# Designing a helical minibinder against a Clostridiaceae FeoA protein

The site on this FeoA family protein from Clostridiaceae mixes hydrophobic side chains with lysines and arginines, and much of it lies in loops near the two ends of the chain. A binder has to cover the nonpolar patches while leaving the charges and exposed backbone with partners or access to water. All structures and outcomes here are computed, and none rests on a binding measurement.

Target sequence: MKKVKLTLNHLRPGQTCVVLHIWGNKALRKRLIEMGITPGVQIKVHKYAPLGDPMELHLRGYSLAIARSAAMQIQVKILFRKKE

Starting binder: SEEEEEEEELERIIDVLMDIIDVLQDVLDAEEEGKGEKYKKTLKRLARRFKRLINKYEVSEEFEELASDFEDFIEQGLKNAEKFAEKIVDLLV

Here is the predicted structure of the unmutated complex.
Amino acid sequence: MKKVKLTLNHLRPGQTCVVLHIWGNKALRKRLIEMGITPGVQIKVHKYAPLGDPMELHLRGYSLAIARSAAMQIQVKILFRKKE
Amino acid sequence: SEEEEEEEELERIIDVLMDIIDVLQDVLDAEEEGKGEKYKKTLKRLARRFKRLINKYEVSEEFEELASDFEDFIEQGLKNAEKFAEKIVDLLV
Repeated sequence: MKKVKLTLNHLRPGQTCVVLHIWGNKALRKRLIEMGITPGVQIKVHKYAPLGDPMELHLRGYSLAIARSAAMQIQVKILFRKKE
Repeated sequence: SEEEEEEEELERIIDVLMDIIDVLQDVLDAEEEGKGEKYKKTLKRLARRFKRLINKYEVSEEFEELASDFEDFIEQGLKNAEKFAEKIVDLLV
């Protein structure tokens, strides 16, 4: 059985997810962690910029923007239900 | 390369699944008001797109089962949209 790994880059505006894992080089991972992007955090995608980059995210009660290339390094589980 | 082509194929499949999830959320929201059926036409189009992609790329049996489940979901009047969406979520981990 093959499961498809979902990244933050795949989410549409309005969709919510939980971070499972962060790939990428050590500098990127450290920067993402410092911005509050850590395993277990819930993220809602707010908008894409008109050219598709960066993504604006809402998490932990604040908003931030990240490049789509960084979003490709963040493994997530999409949250379908409103609960979380 | 062949690995890059396979990744692009999976990306297209993921994109359709994310579109389906969006519409399923709309179905659930509308069903609280008894209006979920208005999304049936949109879901039929997405099911055809999904089926074309999984047939073209010879993907795993789980995708084929999901496509069959999707058609059944539509034929049964969009019942239990939450449970169908969970099948998609479970595949995208």

At the start, the binder's helix 1 runs past target V4, H10, R12, I78 and F80, while helix 4 and the C-terminal tail meet target K3, V4, L6 and the region from K77 to F80. Each design applies one or more edits to the incumbent, the best design so far, and is compared with it. Edited positions always belong to the binder.

## Helix 1 and its neighbours

The first design, L24→V, ranks higher than the start. Valine keeps the leucine's contact with target F80, and binder V89 now reaches the same ring, although binder E11 loses some contact with target H10. The shorter side chain may let F80 settle between helices 1 and 4. V24 is carried forward.

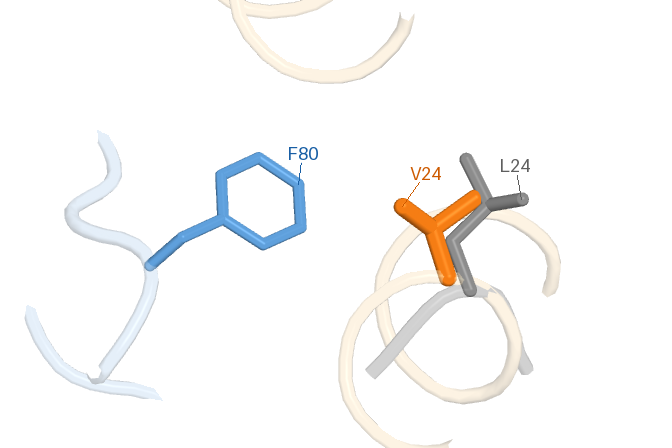
L24→V beside target F80, with the old side chain in gray, the new one in orange and target residues in blue. Each close-up shows one of several predicted models, with close polar atoms joined by dashes; the text goes by what most predictions agree on, which may be fewer bonds.

Combining L10→A, E58→D and Q76→K gives a design predicted to bind more tightly. L10 only grazed target V4, whereas A10 lies against target M1. That methionine also gains a contact with binder I13 and backbone hydrogen bonds with binder D58 and S60, while binder D22 forms a salt bridge with target R12. Position 76 stays away from the target. Alanine plausibly makes room for the target's N-terminus, but the credit cannot be divided here. All three edits join the incumbent.

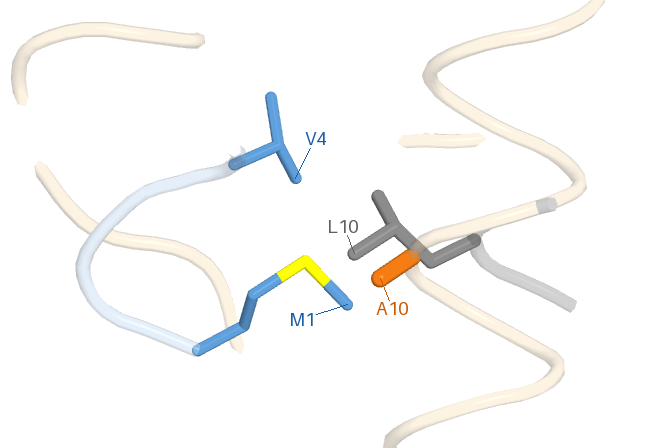
L10→A with target M1 and V4.

With Q25→H, the design ranks far lower. The glutamine touches target F80 and R81 and hydrogen-bonds to the R81 backbone, while histidine keeps only F80. A rigid ring probably cannot place its polar atoms where the flexible amide does.

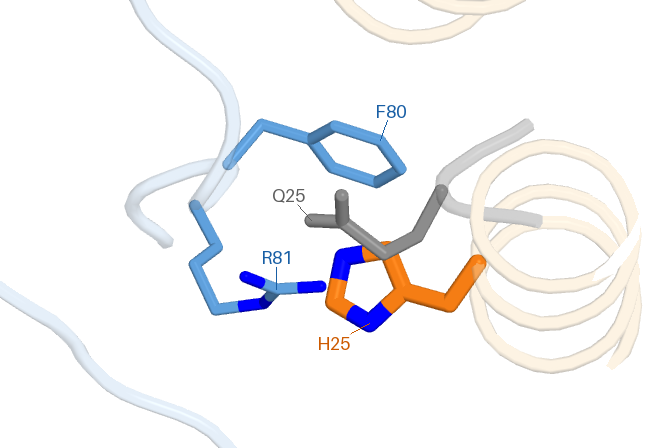
Q25→H with target F80 and R81.

E11→Q leaves the ranking essentially unchanged. Glutamine preserves the hydrogen bond to target H10, though it no longer nestles against that residue. The negative charge seems dispensable here, and the incumbent keeps E11.

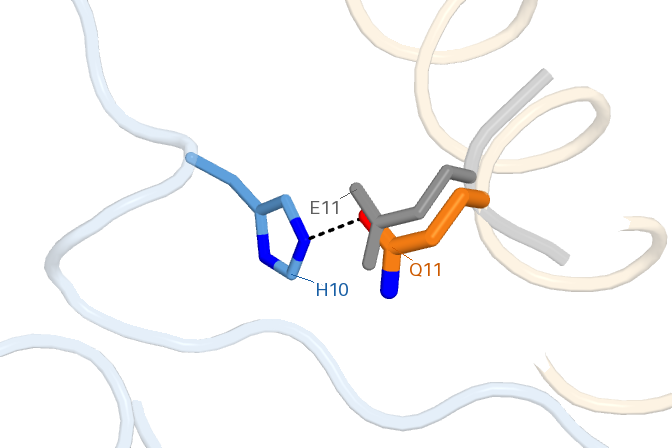
E11→Q beside target H10.

## Around the target's N-terminal segment

The design with A10→F, V59→L and F63→D is predicted to bind much more weakly. F10 contacts target V4 and H10 instead of M1. D63 gives up the phenylalanine's cover of target K3 and V4 and hydrogen-bonds to the M1 backbone. L59 also meets M1, but binder D58 and S60 lose their backbone bonds to it. Crowding at 10 and the loss of a nonpolar surface at 63 are both plausible causes.

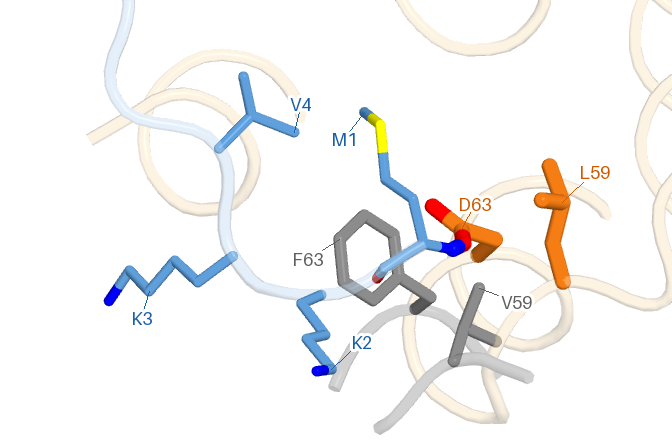
F63→D and V59→L with target M1, K2, K3 and V4.

L91→D, in helix 4, ranks far worse. The leucine only brushes target K3 and V4, and the aspartate brushes V4, so direct contacts explain little. Elsewhere, binder A10 and I13 lose target M1, and binder I14 loses target V4. Aspartate is a poor helix former and costly to bury, so it may disturb the binder's own structure.

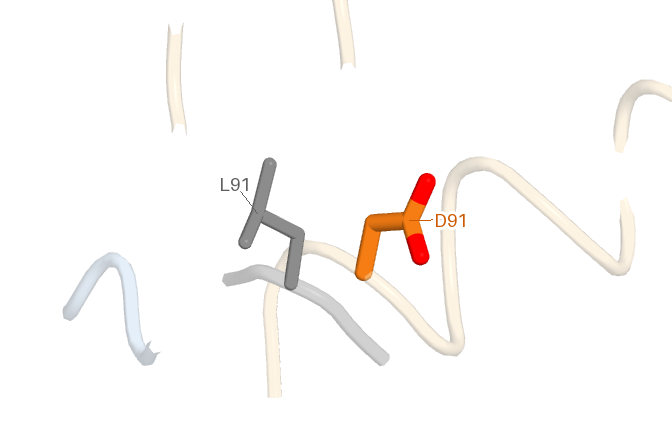
L91→D, with no target residue close enough to be drawn.

A10→K, M18→L and S60→G together rank much lower. K10 reaches target M1 and V4, and L18 keeps target L6 while adding H10. G60 retains the backbone bond to M1 but loses the serine's contact and hydrogen bond with target K2. Binder D58 and M92's predecessor in the tail do not directly change, yet backbone bonds to target M1 and L6 disappear. Any of the three edits could be responsible.

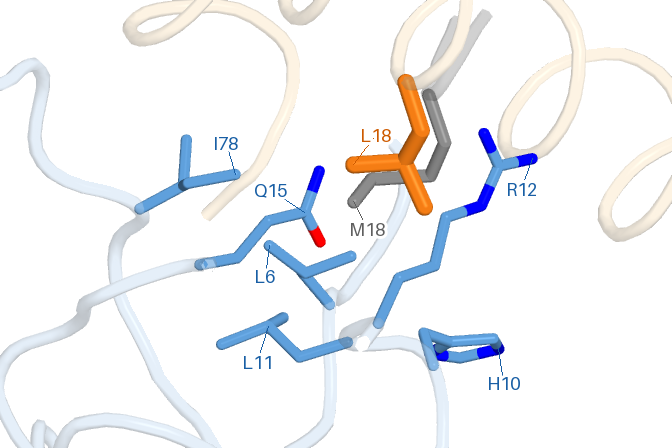
M18→L with target L6, H10, L11, R12, Q15 and I78.

On its own, S60→Y is predicted to bind far worse. Serine bonds to the backbones of both target M1 and K2, and tyrosine exchanges these bonds for a contact with target K3. Since glycine also loses the K2 bond, this loop position appears to suit a small polar side chain.

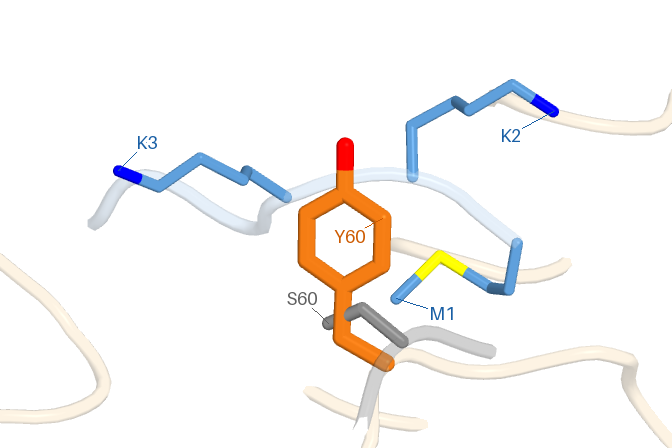
S60→Y with target M1, K2 and K3.

E6→L ranks level with the incumbent and is not kept. Both side chains merely skim target M1, so the added hydrophobic surface probably has little to bury itself against.

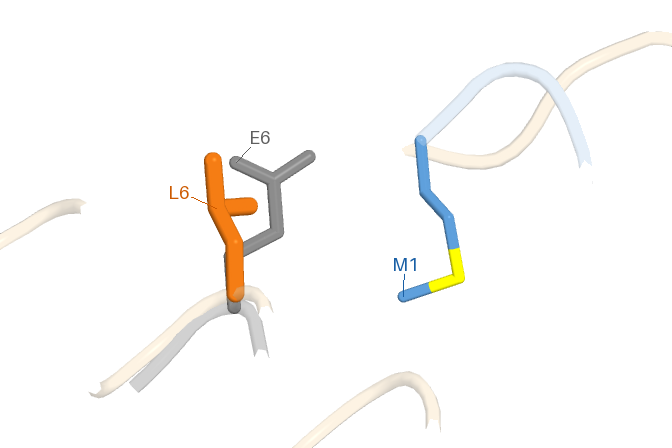
E6→L near target M1.

Predicted binding is much weaker for E9→D, V89→L and V93→I. Position 9 remains at the fringe of target M1. L89 keeps target F80 but trades K77 for I78. I93 leaves target L20, meets K3 and forms backbone bonds with V4 and L6, while binder L92 loses its own bond to L6. This suggests that the tail shifts along the target, though no single edit can be blamed.

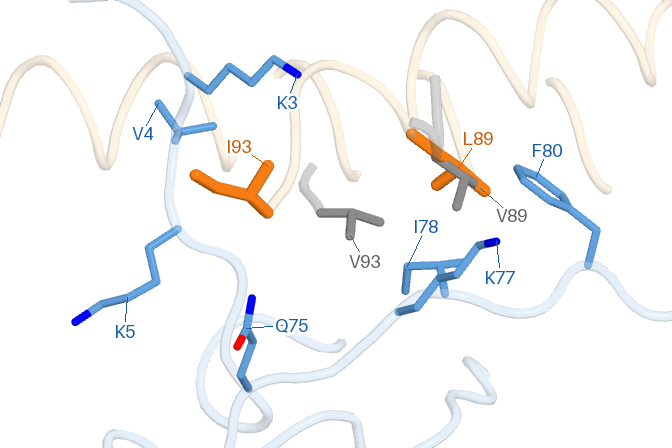
V93→I and V89→L with target K3, V4, K5, Q75, K77, I78 and F80.

A10→I alone ranks lower. Isoleucine contacts target V4 instead of M1, and binder I13 and D58 lose their hold on M1 too. The salt bridge between binder D22 and target R12 also goes. This single edit supports the inference that a small residue at 10 leaves space for the target's first residue.

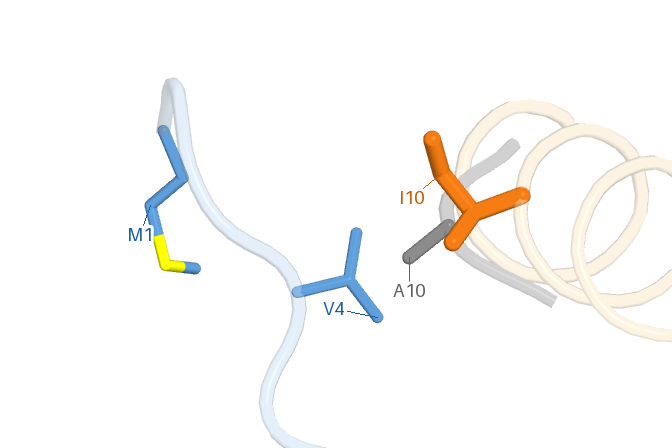
A10→I with target M1 and V4.

The D58→L design is predicted to bind more weakly. Its backbone bond to target M1 survives, so the local contact does not explain the drop. Farther away, binder D22 loses its salt bridge with target R12, and binder V93 leaves target L20. Aspartate may favor a loop shape that leucine holds less well.

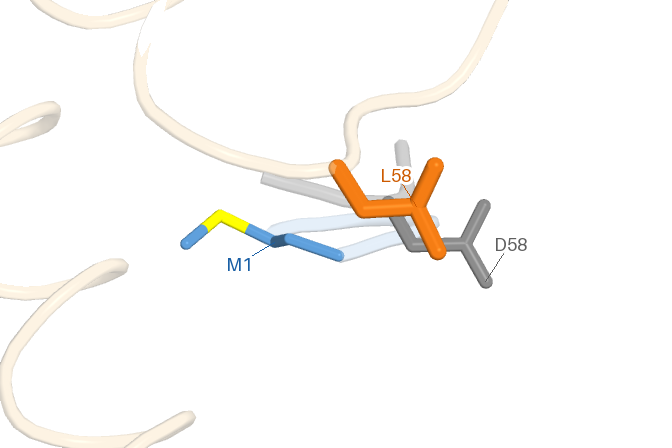
D58→L beside target M1.

## Along helix 1, toward the target's C-terminal segment

A10→L, E31→R and V89→I yield a design that ranks worse. I89 adds target I78 to the valine's contacts with K77 and F80, and position 31 has no lasting contact with either side chain. L10 turns to target V4, and binder I13 and D58 lose target M1, just as with isoleucine at 10. That resemblance points toward position 10 but leaves the effect of I89 unresolved.

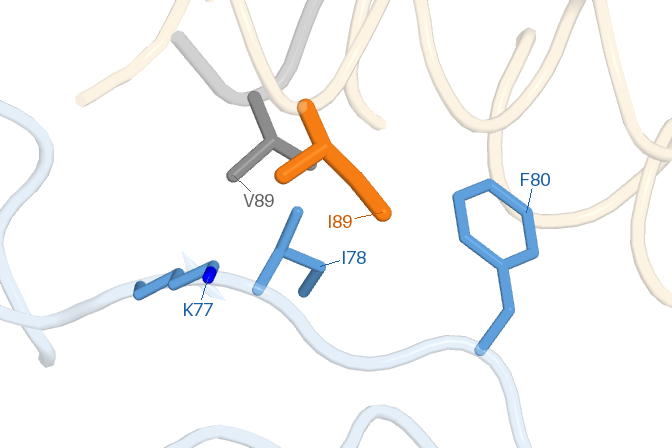
V89→I with target K77, I78 and F80.

The combination of A10→F, E11→T and I21→K ranks far lower. The complex cannot be modelled with confidence, so the new contacts are unknown. In the incumbent, A10 meets target M1, E11 bonds to target H10, and I21 rests against target I78 and F80. A lysine on that nonpolar patch is a likely liability, as is bulk at 10, but these edits are not separated.

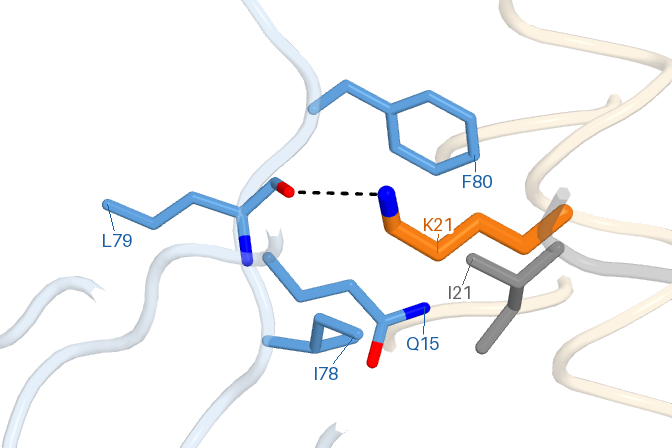
I21→K with target Q15, I78, L79 and F80.

## The binder's tail and the N-terminal groove

L92→Y is predicted to bind much worse. Tyrosine still touches target L6 but loses the leucine's backbone hydrogen bond to it, and neighbouring binder V93 comes away from target L20. The broad, rigid ring may push the tail out of position.

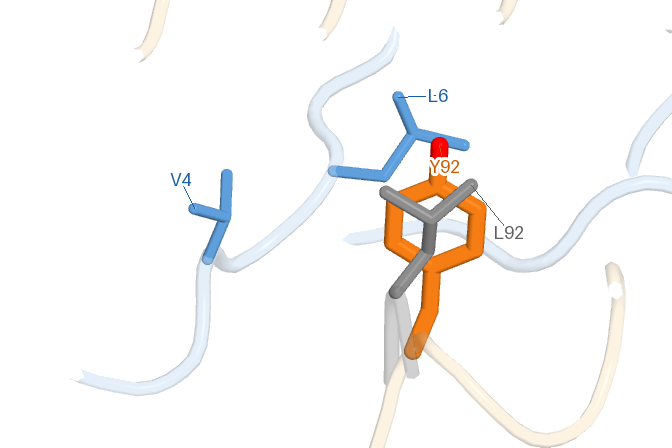
L92→Y with target V4 and L6.

The V93→Y design also ranks far lower. The terminal residue gives up target L20 and forms a backbone bond with target V4, while binder L92 loses its bond to target L6. Isoleucine at 93 came with the same losses, which suggests that this spot has little room beyond a valine.

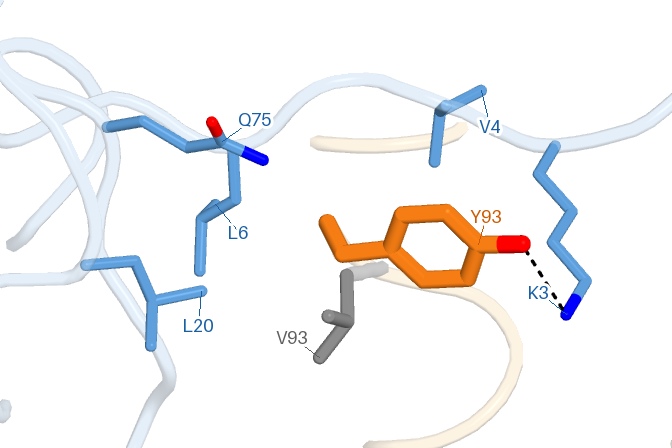
V93→Y with target K3, V4, L6, L20 and Q75.

With E32→D, D58→N and F63→Y, the ranking is much worse. D32 turns a simple contact with target K83 into a salt bridge, and N58 keeps the backbone bond to target M1. Y63 moves from target K3 and V4 to M1 and K2, bonding to the K2 backbone as binder S60 loses that bond. The tyrosine may compete with the serine, although the other edits could contribute. The new polar contacts do not offset whatever is lost.

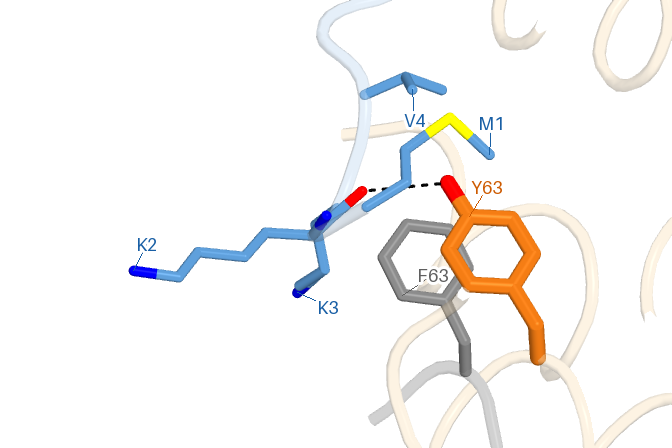
F63→Y with target M1, K2, K3 and V4.

L92→M is predicted to bind more tightly. Methionine keeps both the side-chain contact and the backbone bond with target L6, and it also reaches target V4. Unlike tyrosine, its slender, flexible chain can apparently span the two residues without displacing the backbone. This design becomes the incumbent.

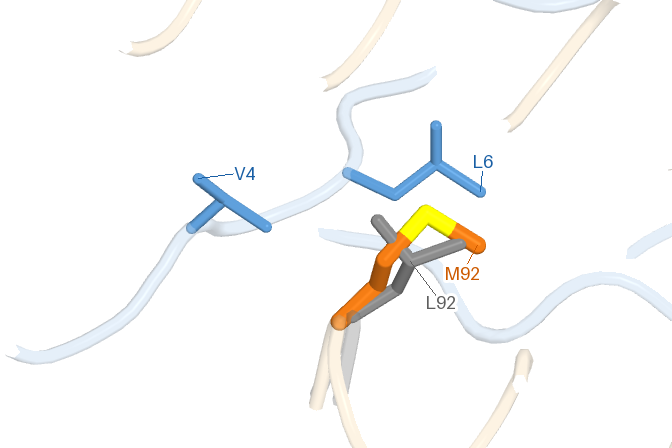
L92→M with target V4 and L6.

## What this target wants from a binder

The best design overall carries L10→A, L24→V, E58→D, Q76→K and L92→M. It ranks far higher than the start, and its interface is predicted with confidence.

Final binder: SEEEEEEEEAERIIDVLMDIIDVVQDVLDAEEEGKGEKYKKTLKRLARRFKRLINKYDVSEEFEELASDFEDFIEKGLKNAEKFAEKIVDLMV

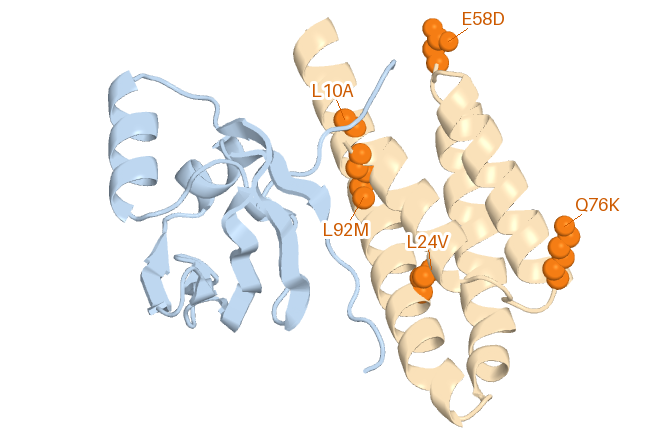
The final complex, with the target in pale blue, the binder in pale orange and side chains that differ from the start as orange spheres.

At the target's N-terminus, the predictions favor a binder that leaves room for M1 and bonds to the exposed backbone. That means alanine at binder position 10, aspartate at 58 and serine at 60, with binder I13, I14 and F63 supplying nonpolar cover around target V4. The case for F63 rests on combined edits only.

At target V4 and L6, the predictions favor flexible methionine at binder position 92, flanked by leucine at 91 and valine at 93. Binder M18 also covers target L6.

Target F80 is surrounded by binder I21, V24, L28, A85 and V89, all aliphatic, with valine preferred to leucine at 24. Binder Q25 adds an amide that bonds to the target R81 backbone. In the final model, binder D19 and D22 pair with target R12, and binder D29 with target R81, though none of these aspartates is edited directly. Binder positions 6 and 11 tolerate the edits tried.

The predictions argue against bulk at binder position 10, tyrosine at 60, 92 or 93, histidine at 25, leucine at 58 and aspartate at 91. They also caution against valuing a new contact by itself, since many lower-ranked designs gain contacts while losing a backbone hydrogen bond elsewhere.